The target is 8-oxo-dGTP diphosphatase from the Terrabacteria group, possibly just one domain of it.

Target sequence: MINVVAAIIKNKEGKILIAQRNLKKAQGGLWEFPGGKVEYGETQEAAIVREIKEELNMDIKFDECFDEKIYKYPEKTIRLIAINCSMIGDTYEVREHEQIVWVTPDEFFNYKFAPADIYFVNKIVNNK

Starting nanobody, numbered sequentially along the chain: EVQLVESGGGLVQAGGSLRLSCVASGIDISSDVMAWYRQPPGNERDWVATIFEVNIDYADSVKGRFTVSRDNAKNTLYLQMNSLEPEDTATYYCWDAFKPIWGQGTLVTVSS

Every structure and binding outcome here comes from computation, and nothing has been measured.

## Trial 1: positions 57 and 95

With D to M at position 57 and W to F at position 95, is the nanobody predicted to bind better than the baseline, our starting design? No, far more poorly.

In the baseline, binder D57 in CDR2 forms a salt bridge with target K69 and rests against target Y119, while W95 in CDR3 lies against target F109. Methionine has no charge and phenylalanine is a smaller ring, so either swap could hurt. The variant has no reliable pose to inspect.

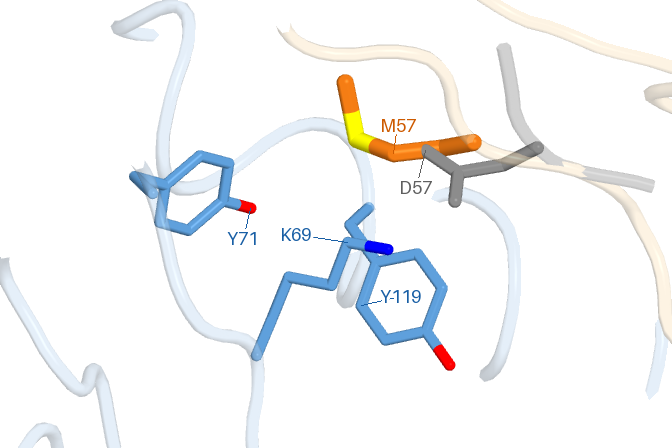
D to M at position 57 near target K69, Y71 and Y119, with the old side chain gray, the new one orange and target residues blue. The close-ups each come from a single predicted structure, whose polar contacts are dashed; the text counts only contacts that most of the models share.

## Trial 2: position 99

Relative to the baseline, does K to Q at position 99 make a tighter or a looser binder? Looser, the prediction says.

Binder K99 in CDR3 has no lasting contact with the target, and the glutamine variant cannot be placed with confidence. The contacts do not explain this loss.

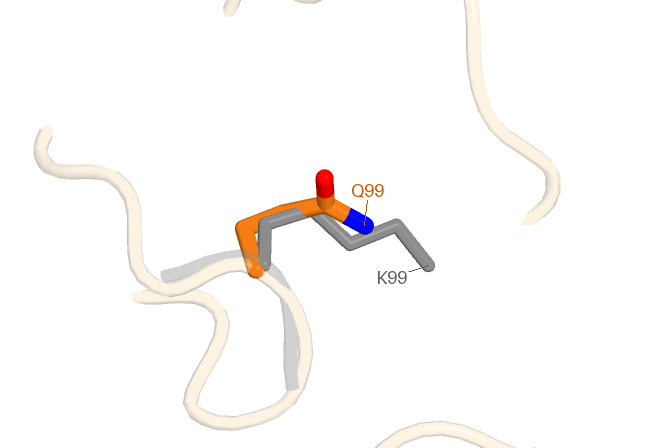
K to Q at position 99, with no target residue near enough to draw.

## Trial 3: position 100

Would P to S at position 100 weaken binding or strengthen it? Weaken it, by the computed estimate.

Binder P100 in CDR3 only grazes target F109. Serine is small and polar, so it may offer too little to this aromatic neighbor, though the new pose is too uncertain to tell.

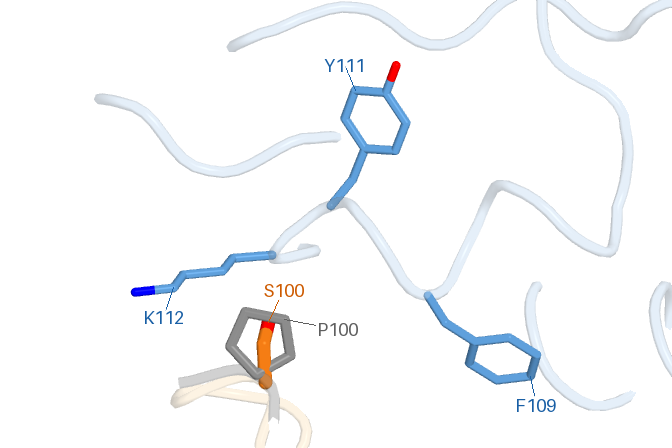
P to S at position 100, near target F109, Y111 and K112.

## Trial 4: position 52

Which way does F to N at position 52 shift affinity? Neither way; predicted affinity is about unchanged.

Binder F52 in CDR2 sits against target P115, whereas N52 merely brushes target Y71. The ring's contact with P115 therefore seems dispensable. The baseline keeps F52.

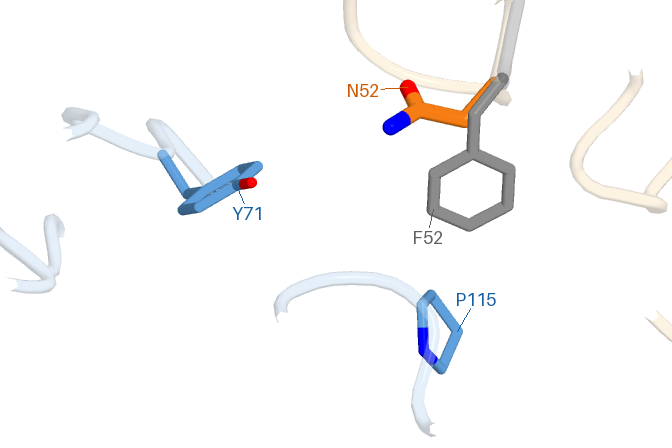
F to N at position 52, with target Y71 and P115.

## Trial 5: position 59

Does A to N at position 59 give a better binder than the baseline? No, it is predicted to be a poorer one.

Binder A59 in CDR2 lightly touches target N126. A longer, polar side chain might crowd this spot, but without a dependable pose for the variant that remains a guess.

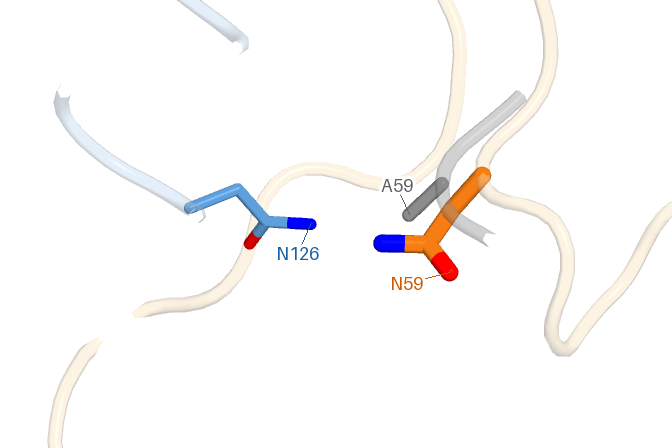
A to N at position 59, beside target N126.

## Trial 6: positions 57 and 100

Is binding tighter or looser with D to E at position 57 and P to K at position 100? It is predicted to be much looser.

No clear pose emerges. Glutamate keeps the charge that pairs binder D57 with target K69, but its extra carbon may misplace it. Lysine puts a positive charge where P100 grazes target F109, not far from target K112. We cannot separate the two effects.

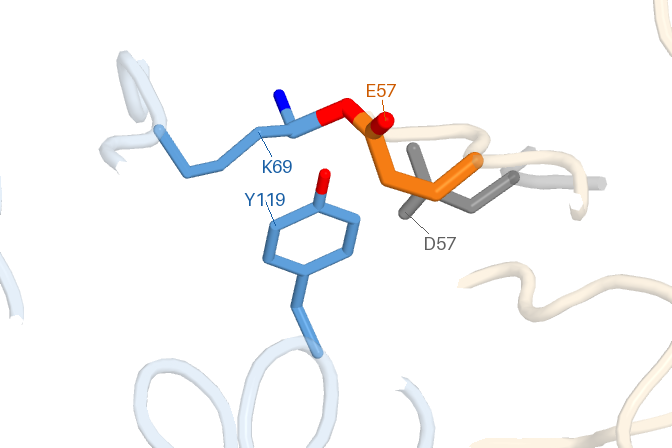
D to E at position 57, with target K69 and Y119.

## Trial 7: position 33

Would V to T at position 33 make binding weaker or stronger? Probably neither; the two designs are predicted to be roughly equal.

Binder V33 in CDR1 nestles against target P115 and I118. Threonine, similar in shape but more polar, keeps only I118, while binder F52 picks up a contact with target Y71. These shifts may offset each other, and V33 stays.

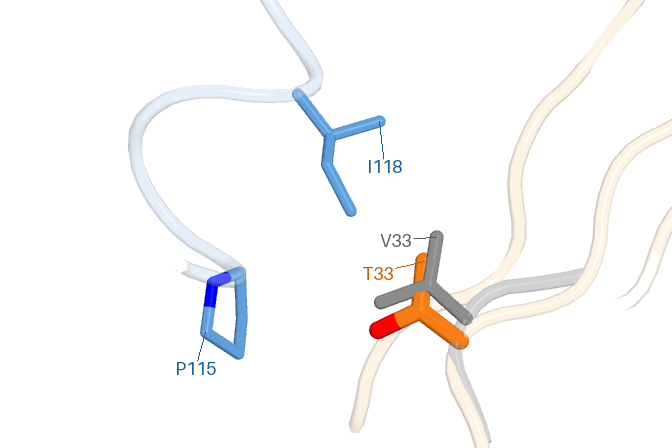
V to T at position 33, with target P115 and I118.

## Trial 8: positions 52 and 98

Where does affinity go with F to L at position 52 and F to W at position 98? Downward, in the prediction.

Binder F52 contacts target P115. F98 in CDR3 lies against both P115 and target K112, and its backbone hydrogen-bonds to K112. The variant's pose is unresolved. Since position 52 tolerates asparagine, the bulkier tryptophan is a reasonable suspect, but neither swap is tested alone.

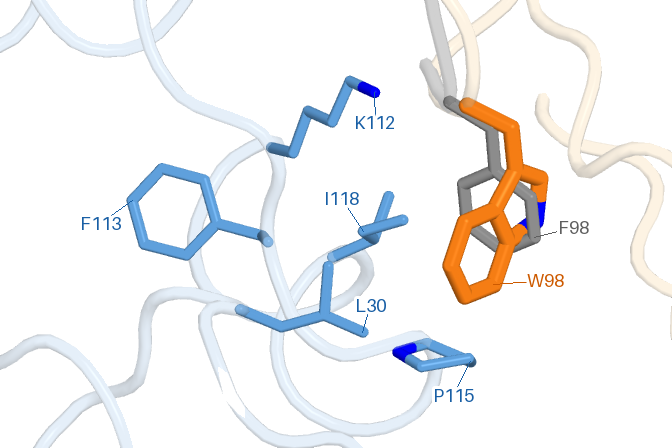
F to W at position 98, near target K112, F113, P115 and I118.

## Trial 9: positions 50 and 52

Do T to I at position 50 and F to I at position 52 improve on the baseline? No, predicted binding is far poorer.

Binder T50 in CDR2 hydrogen-bonds to target N122, and isoleucine has no hydroxyl to do the same. That is a plausible cause, although replacing the F52 ring beside target P115 could also contribute. No trustworthy pose settles the matter.

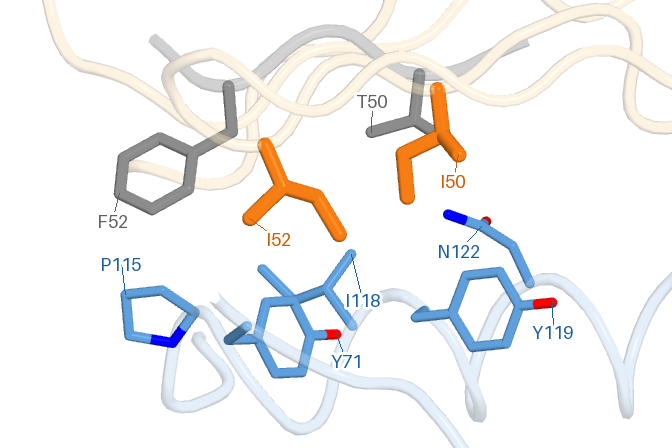
T to I at position 50 and F to I at position 52, near target P115, I118, Y119 and N122.

## Trial 10: position 57

Does D to A at position 57 tighten or loosen binding? It loosens predicted binding sharply.

Alanine cannot form a salt bridge with target K69 and offers little surface to target Y119, and the complex no longer takes a definite pose. Because this swap comes alone, it shows how much the prediction depends on binder D57.

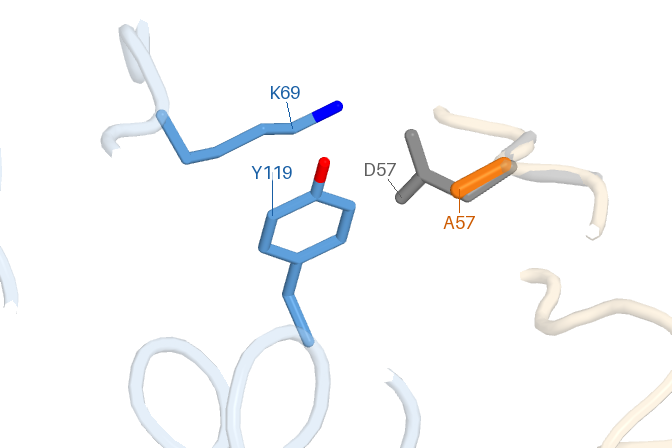
D to A at position 57, laid onto the baseline's pose beside target K69 and Y119.

## Trial 11: position 100

Would the nanobody bind more weakly or more strongly with P to G at position 100? More weakly, according to the prediction.

Glycine removes the side chain that skims target F109, and the pose becomes uncertain. Together with serine, this suggests that the position needs some nonpolar bulk.

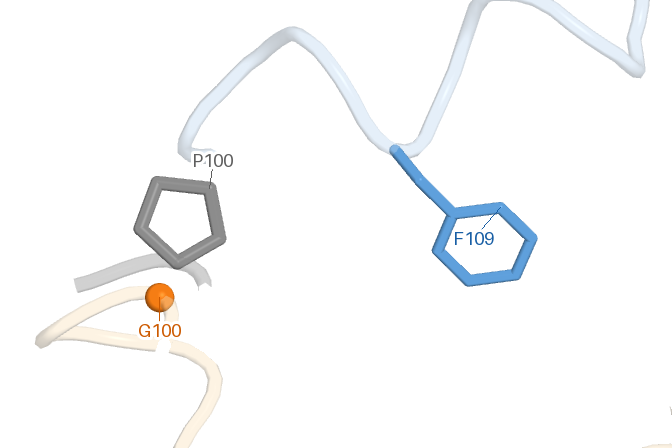
P to G at position 100, beside target F109.

## Trial 12: positions 57 and 98

In which direction do D to E at position 57 and F to H at position 98 move affinity? Steeply downward, as computed.

Glutamate lengthens the partner of target K69, while histidine offers target K112 and P115 a smaller, more polar ring. Neither can be placed reliably. Both designs with E57 fare very badly, which casts suspicion on it, but each carries a second swap.

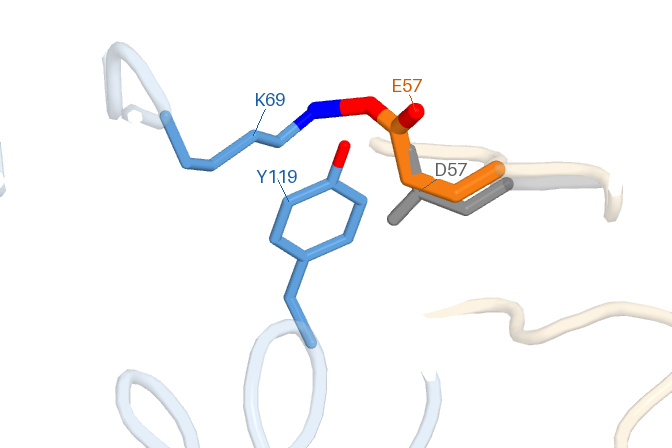
D to E at position 57, near target K69 and Y119.

## Trial 13: position 57

Is the version with D to K at position 57 a better binder than the baseline? No, it is predicted to be a much poorer one.

The swap puts a positive charge where binder D57 pairs with the positive target K69. Repulsion probably replaces attraction, and no convincing pose is found.

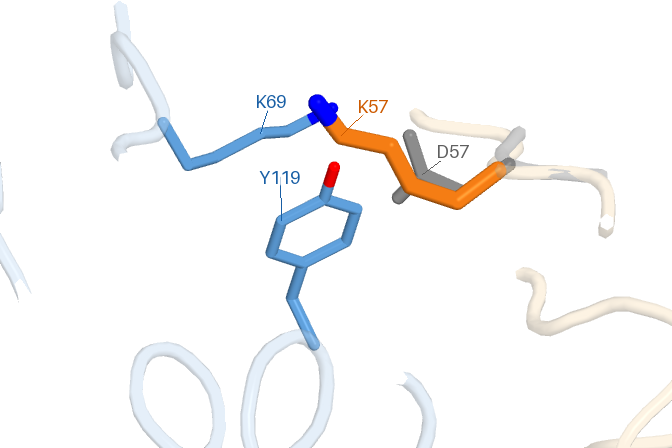
D to K at position 57, laid onto the baseline's pose beside target K69 and Y119.

## Trial 14: position 97

Compared with the baseline, is the variant with A to P at position 97 tighter or looser? Looser, as modelled.

Binder A97 in CDR3 makes only glancing contact with target K112 and I118. Proline restricts the backbone and might displace the neighboring F98, though the variant's pose is too doubtful to confirm this.

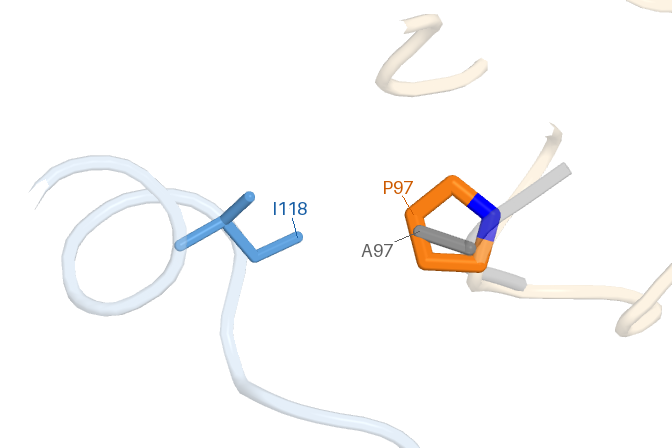
A to P at position 97, beside target I118.

## Trial 15: position 32

Would D to S at position 32 leave binding weaker or stronger? Stronger, the prediction indicates, and this variant becomes the baseline.

Neither residue at this CDR1 position holds a steady contact with the target. Elsewhere, the binder's framework residue Y37, a hydrogen-bond partner of target N122, now also presses against it. Any benefit appears indirect, perhaps through the loop's shape or charge.

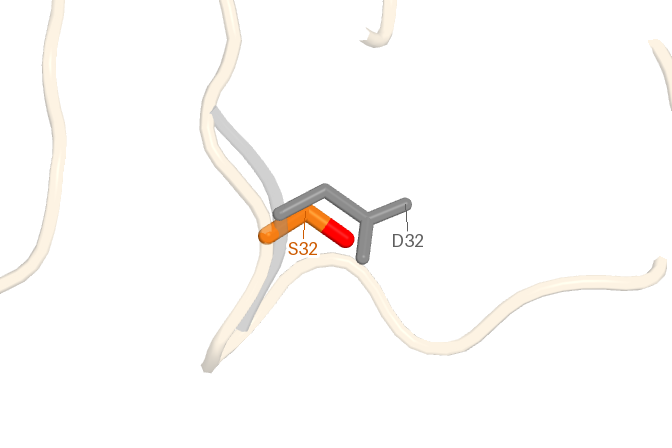
D to S at position 32, with no target residue close enough to show.

## Trial 16: positions 55 and 56

How does affinity shift with N to D at position 55 and I to E at position 56? Upward, in the prediction, so both swaps join S32 in the baseline.

In the binder's CDR2, position 55 just brushes target K69 and Y71 before and after, while position 56 makes no stable contact either way. Added negative charge near K69 may help, but the contacts do not show this, and neither swap can be credited alone.

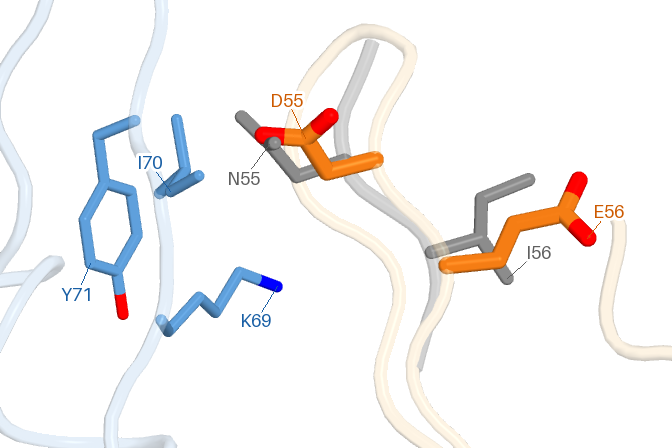
N to D at position 55 and I to E at position 56, near target K69, I70 and Y71.

## Trial 17: positions 57 and 97

Do D to R at position 57 and A to W at position 97 make a better binder than the baseline? No, the prediction is far poorer.

Arginine reverses the charge facing target K69, as lysine does. Tryptophan adds great bulk where binder A97 lightly meets target K112 and I118. Either could explain the drop and the lack of a clear pose.

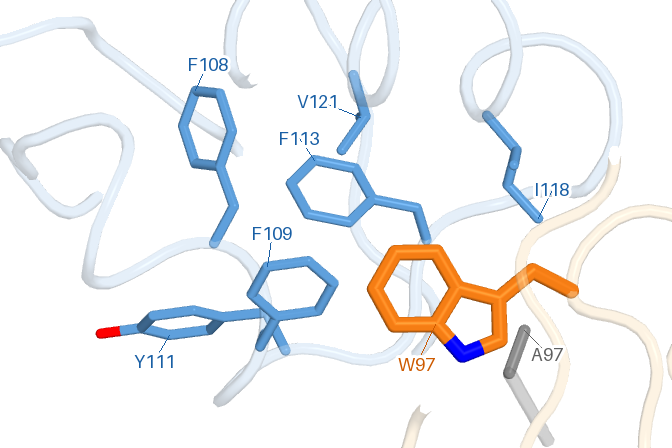
A to W at position 97, near target F109, Y111, F113 and I118.

## Trial 18: position 100

Does P to L at position 100 give a tighter or a looser binder than the baseline? It is predicted to be much tighter, and it becomes the new baseline.

Where binder P100 only grazes target F109, L100 settles against target N110 and Y111. The binder's framework residue W47 also gains contact with target Y119. Leucine probably supplies a nonpolar reach that proline, serine and glycine lack, without lysine's charge.

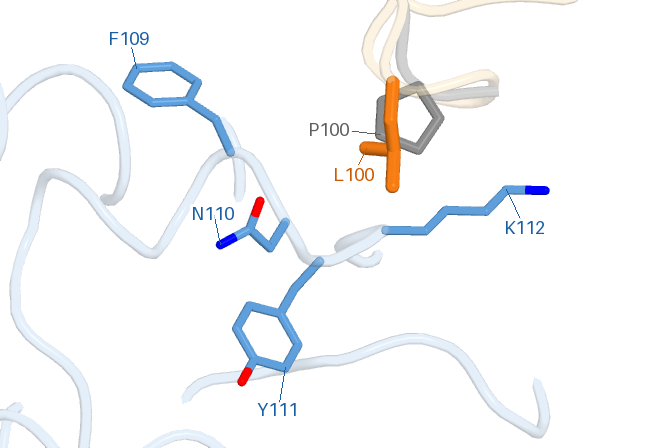
P to L at position 100, with target F109, N110, Y111 and K112.

## What this target wants

The best design overall carries S32, D55, E56 and L100: EVQLVESGGGLVQAGGSLRLSCVASGIDISSSVMAWYRQPPGNERDWVATIFEVDEDYADSVKGRFTVSRDNAKNTLYLQMNSLEPEDTATYYCWDAFKLIWGQGTLVTVSS

It is predicted to bind far better than the starting nanobody, and its interface is modelled with confidence.

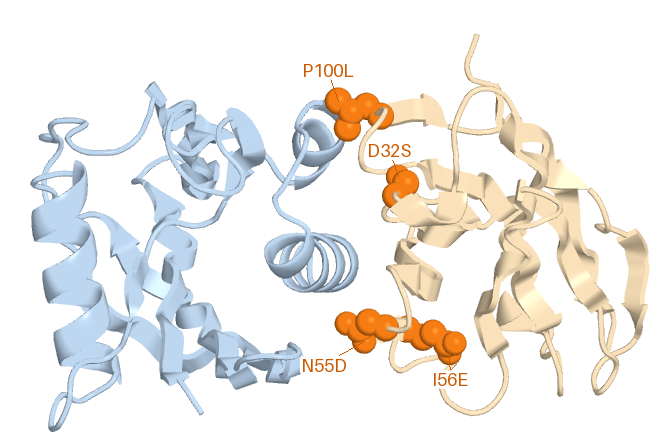
The final complex, with the target pale blue, the binder pale orange and the side chains that differ from the start as orange spheres.

The predictions favor negative charge facing target K69. Binder D57 matters most clearly: every design that replaces it fares far worse, even those with glutamate. In the final model, D55 forms a second salt bridge to K69.

They also favor a sizeable nonpolar side chain at binder position 100, with leucine against target N110 and Y111. Nearby, binder Y37, W95 and W102 cover target F109, F98 lies on target K112 and P115, and V33 meets target I118.

Polar contacts complete the modelled interface. Binder Y37 and T50 hydrogen-bond to target N122, W47 lies along target Y119, N122 and N126, and E44 and the R45 backbone hold target K128. The framework residues among these are never varied, so their importance is untested.

Binder positions 33 and 52 tolerate threonine and asparagine respectively, and position 32 does better with serine than aspartate. The predictions argue against neutral or positive residues at 57, serine or glycine at 100, proline at 97, asparagine at 59 and glutamine at 99. T50, W95 and F98 are prudent to keep, although the evidence for them comes only from paired swaps.